The site on this target, a DUF3717 domain-containing protein from Chromobacteriaceae, posed a problem of mixed chemistry. Aromatic and aliphatic side chains lay among serine, asparagine and glutamine, on helices and adjoining loops, so a binder had to cover greasy surface without stranding the polar groups beside it. Everything said here about structures and binding was computed, not measured.

Target sequence: MERITIQELQRAIGRCIHAEQKEPYRLPADASKMANVFGQMIYYQVDSWPVDDMKASEVEAFLRWKH

Starting binder, 81 residues: SIEEEWKKLLEEAKELMKEVEELSKKSDTERTRELKQKVVWLYIQVYQFGGDGDDEEELEEEKELLKELKEEVKELKKEQQ

In the starting model, the binder's first helix lay along target residues Phe38 to Tyr44. Its second helix reached the target's Gln10, Ile13 and Ile17, the loop from Gln21 to Leu27, and Ser32, Ala35 and Phe38. From the third helix, Leu65 rested on target Tyr25. A script chose edits to the binder, and each mutant was built on and compared with the incumbent, the best design up to that point.

## Mutant 1: four polar positions

The thing to know about E21Q, E22D, K25H and Q37I is that together they greatly weakened the predicted interaction. Binder Glu21, Glu22 and Lys25 had all leaned on target Tyr43, while Gln37 had hydrogen-bonded to target Ser32, which an isoleucine side chain cannot do. No reliable pose emerged, so the damage could not be localized.

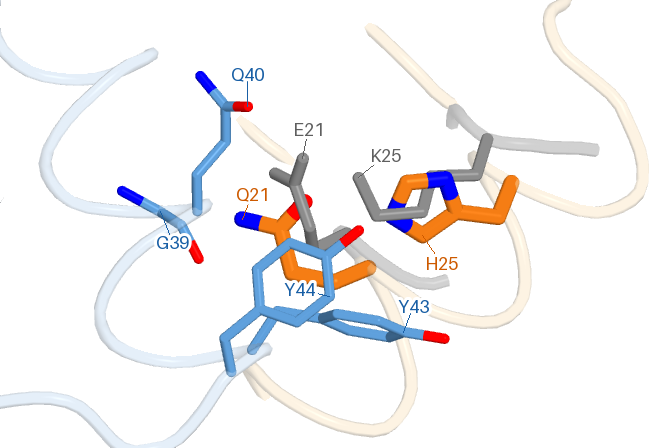
E21Q and K25H near target Gly39, Gln40, Tyr43 and Tyr44, with old side chains in gray, new ones in orange and target residues in blue. Dashes in these pictures mark polar contacts in a single prediction; a bond that most other predictions lack is treated as absent in the text.

## Mutant 2: position 18

There was reason to expect that K18N made binding weaker. The lysine had packed against target Ile42, whereas asparagine only grazed Ile42 and Tyr43, and binder Val40 also lost target Leu27. Lysine's long methylene stem probably supplied a nonpolar surface that a short amide could not.

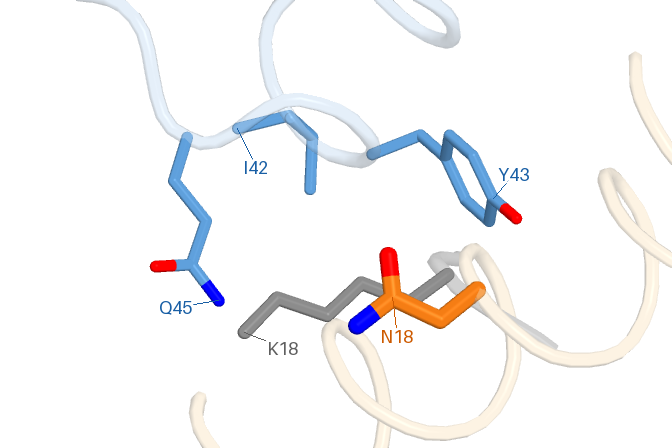
K18N beside target Ile42, Tyr43 and Gln45.

## Mutant 3: position 70

With K70T, the modelled complex stayed about as strong as before. Neither lysine nor threonine at this third-helix position made steady contact with the target, and the incumbent was kept.

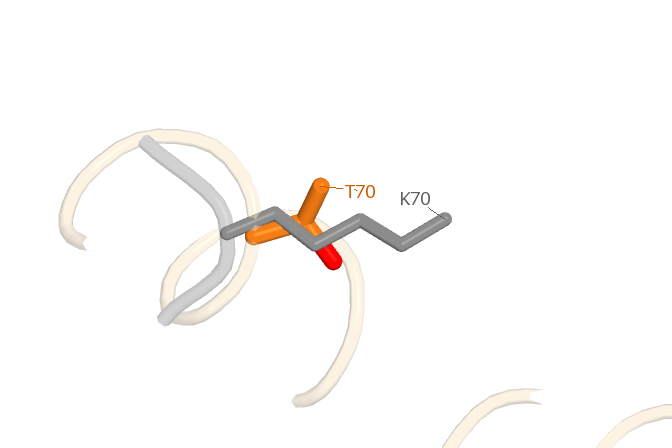
K70T, with no target residue close enough to be drawn.

## Mutant 4: positions 14, 21, 43 and 44

The verdict on K14G, E21L, Y43F and I44T was sharply reduced predicted binding. Binder Lys14 had covered target Ile42, and Ile44 had nestled against target Gln10, Ile13 and Ile17. Glycine and threonine offer less nonpolar surface, which may have mattered, but the mutant had no credible pose in which to check.

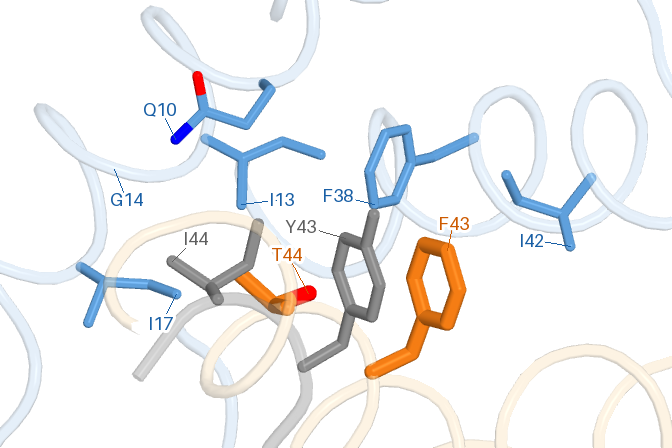
I44T and Y43F with target Gln10, Ile13, Gly14, Ile17, Phe38 and Ile42.

## Mutant 5: along the second helix

Taken together, Q37Y, Y43D, I44L and Y47S greatly weakened the predicted interaction. The binder's Tyr43 had lain against target Phe38, and its Tyr47 had brushed target Gln10. Putting a carboxylate beside a phenyl ring was one plausible cost, though the docking was too uncertain to single out any edit.

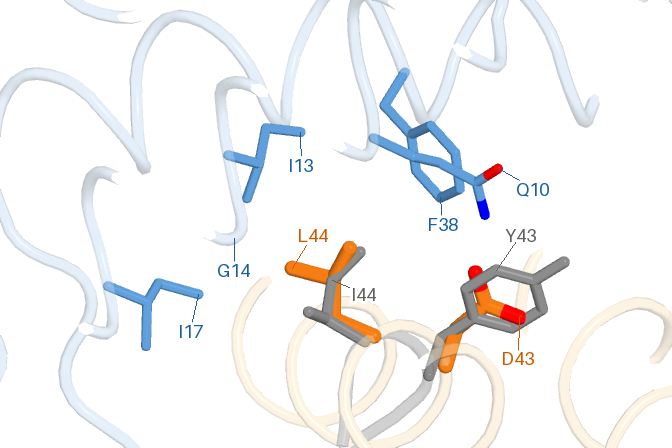
I44L and Y43D with target Gln10, Ile13, Gly14, Ile17 and Phe38.

## Mutant 6: positions 17, 38, 47 and 65

M17F, K38W, Y47V and L65K were expected to make binding much weaker. Binder Met17 had spanned target Phe38 and Ile42; phenylalanine kept Ile42 but exchanged Phe38 for Gly39, which binder Glu21 no longer touched. The new Trp38 packed on target Tyr25, while Lys65 gave up the leucine's hold on that ring. The added aromatic bulk apparently did not make up for the displaced contacts.

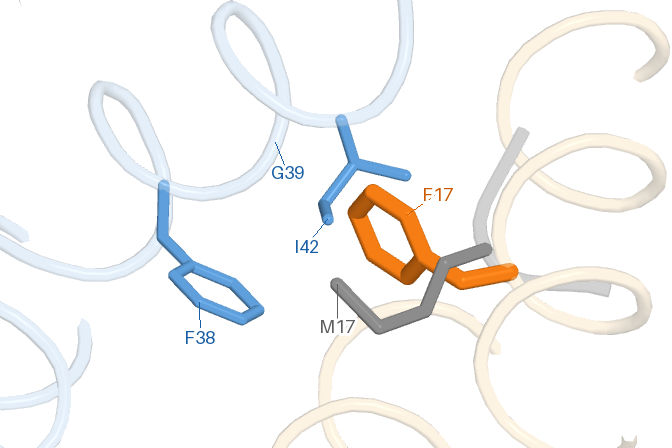
M17F against target Phe38, Gly39 and Ile42.

## Mutant 7: positions 17, 21, 38 and 65

Owing to M17R, E21S, K38L and L65V, the modelled complex weakened severely and had no dependable pose. Arginine brought charge to the spot where methionine had met target Phe38 and Ile42. Serine and valine also shortened side chains that had reached target Tyr43 and Tyr25, respectively. Any of these could have contributed.

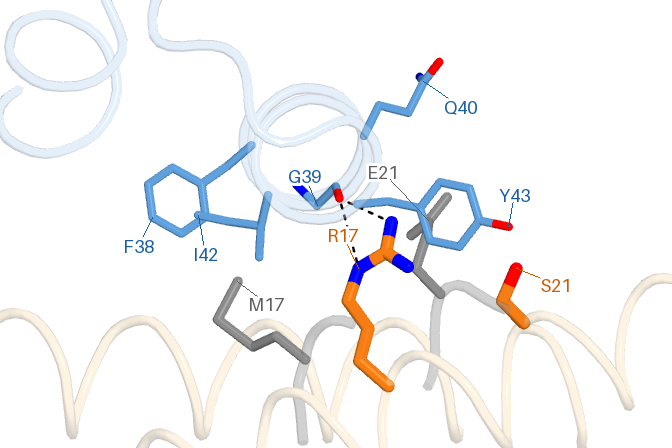
M17R and E21S with target Phe38, Gly39, Gln40, Ile42 and Tyr43.

## Mutant 8: position 37

The verdict on Q37D was greatly improved predicted binding, and this mutant became the incumbent. Like the glutamine, aspartate touched target Leu27 and hydrogen-bonded to Ser32, but it also packed against that serine. Elsewhere, binder Lys25 gained a hydrogen bond to target Tyr44, and Glu22 eased away from target Tyr43. A short carboxylate, a strong acceptor with little flexibility to lose, may have seated the helix more snugly.

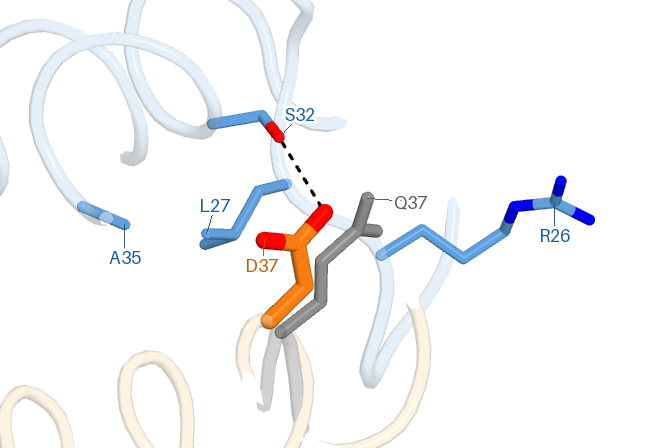
Q37D among target Arg26, Leu27, Ser32 and Ala35.

## Mutant 9: positions 33, 38, 41 and 74

The thing to know about R33K, K38S, W41Y and K74L is that they jointly strengthened the predicted interaction, so all four were carried forward. Binder Arg33 had made no steady contact, but lysine hydrogen-bonded to target Asn36 and to both the side chain and backbone of Ser32. Serine at 38 bonded to the backbone of target Tyr25, a residue the lysine there had only skimmed.

Binder Tyr41 kept the tryptophan's packing on target Ile17, Gln21, Tyr25 and Leu27, without its hydrogen bond to Gln21, and Leu74 stayed off the interface. The new polar bonds were the likeliest source of the gain, although no edit was tested alone.

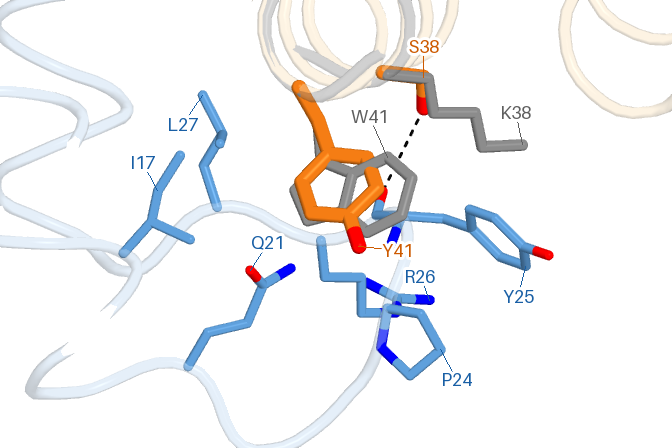
W41Y and K38S with target Ile17, Gln21, Pro24, Tyr25, Arg26 and Leu27.

## Mutant 10: positions 14, 18, 37 and 45

There was reason to expect that K14I, K18E, D37S and Q45P made binding far weaker. They replaced both lysines lying on target Ile42, removed the carboxylate at target Ser32, and put a proline, which lacks a backbone amide hydrogen, into the second helix. No trustworthy pose remained to distinguish these liabilities.

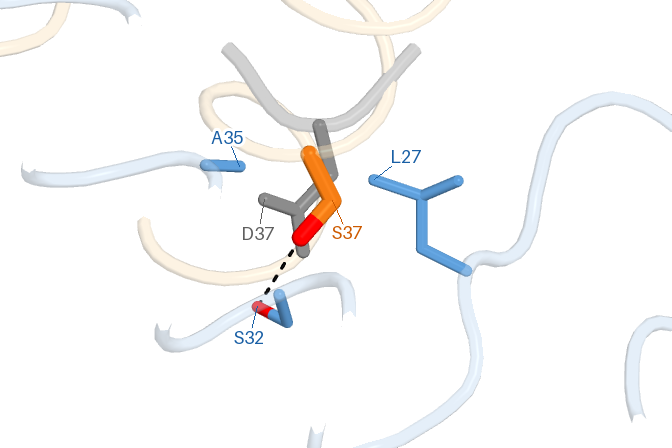
D37S near target Leu27, Ser32 and Ala35.

## Mutant 11: position 21

Owing to E21L, the modelled complex weakened greatly. Glutamate had lain across target Gly39, Gln40 and Tyr43, and leucine missed Gln40. Binder Lys18 also left target Ile42, and Lys33 lost its bonds to target Ser32, although binder Lys36 gained one to target Asn36. Such distant changes suggested that the whole binder had shifted, perhaps because leucine lacked the reach and polar tip to meet the glutamine.

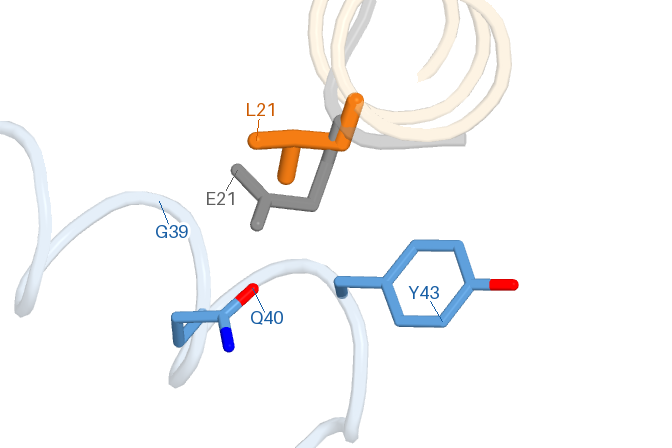
E21L over target Gly39, Gln40 and Tyr43.

## Mutant 12: revisiting position 37

The verdict on D37Q was much reduced predicted binding. The restored glutamine still touched target Leu27 and hydrogen-bonded to Ser32, but no longer packed against the serine, and binder Lys33 lost its bonds to target Ser32 and Asn36. Aspartate may therefore have helped position the lysine, though its advantage had appeared before that lysine was introduced.

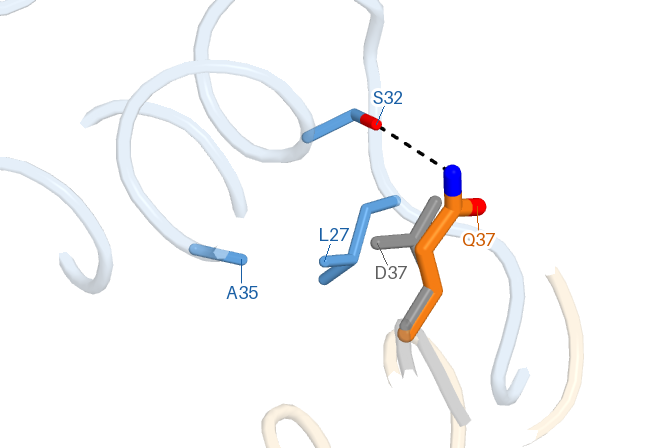
D37Q beside target Leu27, Ser32 and Ala35.

## Mutant 13: position 48

The thing to know about Q48E is that it left the predicted interaction essentially alone. Glutamine and glutamate both just skirted target Gly14, so the added charge presumably had little to act on. The edit was not kept.

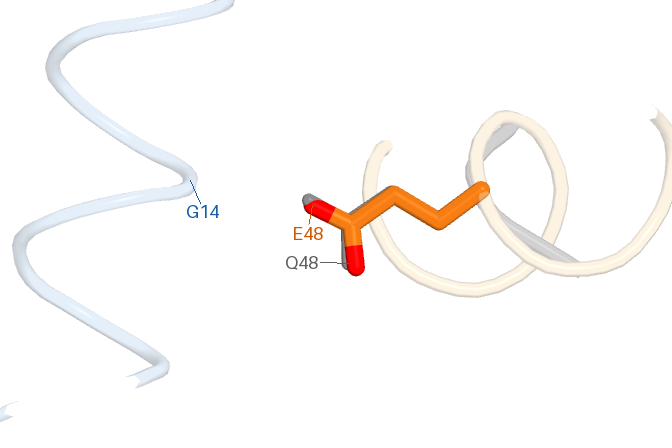
Q48E near target Gly14.

## Mutant 14: revisiting position 21

E21D was expected to make binding far weaker. Aspartate preserved the charge with one methylene fewer, yet the model no longer settled on a convincing pose. Charge alone was evidently insufficient, and glutamate's length was probably needed to span target Gly39, Gln40 and Tyr43.

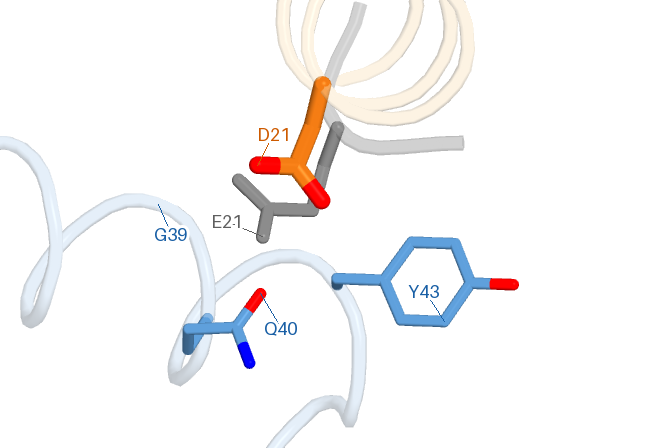
E21D with target Gly39, Gln40 and Tyr43.

## Mutant 15: positions 18, 33, 43 and 65

Owing to K18L, K33R, Y43D and L65T, the modelled complex weakened substantially. Much packing survived: binder Leu18 on target Ile42 and Tyr43, Asp43 on target Phe38, and Thr65 on target Tyr25, with an added hydrogen bond. However, Arg33 made none of the lysine's bonds, and binder Glu21 slipped off target Gln40. Those losses, or the charge against Phe38, could have accounted for the result.

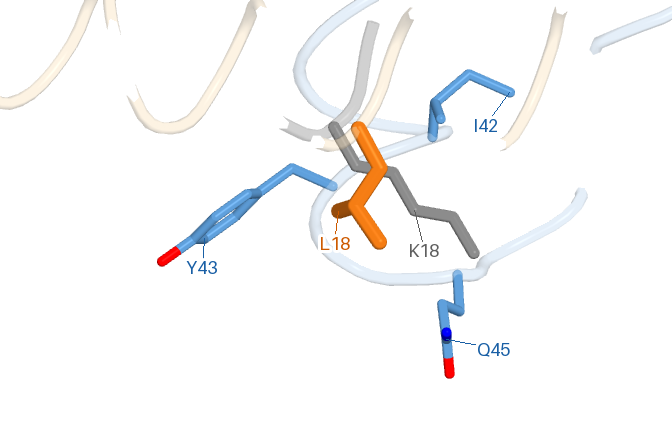
K18L beside target Ile42, Tyr43 and Gln45.

## Mutant 16: position 76

The verdict on L76A was practically unchanged predicted binding. Neither residue engaged the target from this part of the third helix, and the incumbent stood.

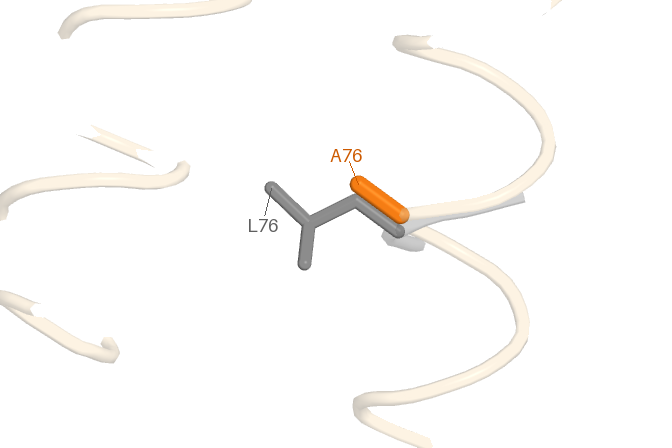
L76A, with no target residue near enough to be drawn.

## Mutant 17: positions 21, 22, 43 and 65

The combination of E21L, E22Q, Y43H and L65F weakened the predicted interaction. Binder Leu21 again missed target Gln40, while Gln22 packed on target Tyr43, and His43 and Phe65 kept their predecessors' partners. Binder Met17 moved from target Phe38 to Gly39, Lys18 lost target Ile42, and Lys33 lost its bond to the backbone of target Ser32. The decline was milder than with E21L alone, but the contacts did not reveal which companion edit softened it.

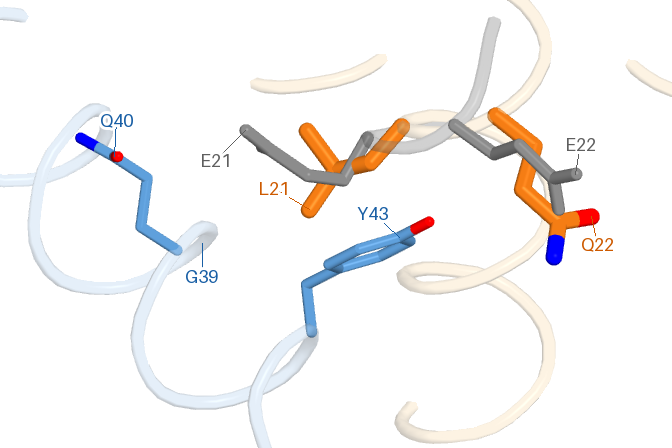
E21L and E22Q with target Gly39, Gln40 and Tyr43.

## What the target wanted

The best design overall was mutant 9, carrying R33K, Q37D, K38S, W41Y and K74L. It had a confidently modelled interface and was predicted to bind far better than the starting design.

Final binder: SIEEEWKKLLEEAKELMKEVEELSKKSDTERTKELKDSVVYLYIQVYQFGGDGDDEEELEEEKELLKELKEEVLELKKEQQ

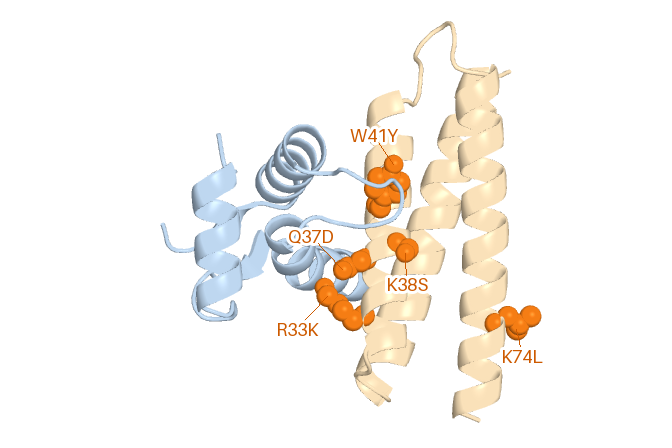
The final complex, with the target in pale blue, the binder in pale orange and side chains that differ from the start as orange spheres.

The predictions most clearly favored two binder carboxylates of different lengths: a short Asp37 at target Ser32, and a longer Glu21 across target Gly39, Gln40 and Tyr43. With less certainty, since they arrived together, they favored Lys33 as a donor to target Ser32 and Asn36, a small hydroxyl at 38 for the backbone of target Tyr25, and tyrosine at 41 against that loop.

The remaining modelled interface rested mainly on nonpolar surface. The binder's Met17 and the stems of Lys14 and Lys18 covered target Ile42, while its Met17, Val40 and Tyr43 surrounded target Phe38. Binder Ile44 met target Ile13 and Ile17, Leu65 met target Tyr25, and Lys25 lay on target Tyr43 while bonding to Tyr44. Most of these were never varied alone.

The predictions argued against leucine or aspartate at 21, glutamine at 37, asparagine at 18, and replacing several packing residues at once. The substitutions tried at binder positions 48, 70 and 76 made little computed difference.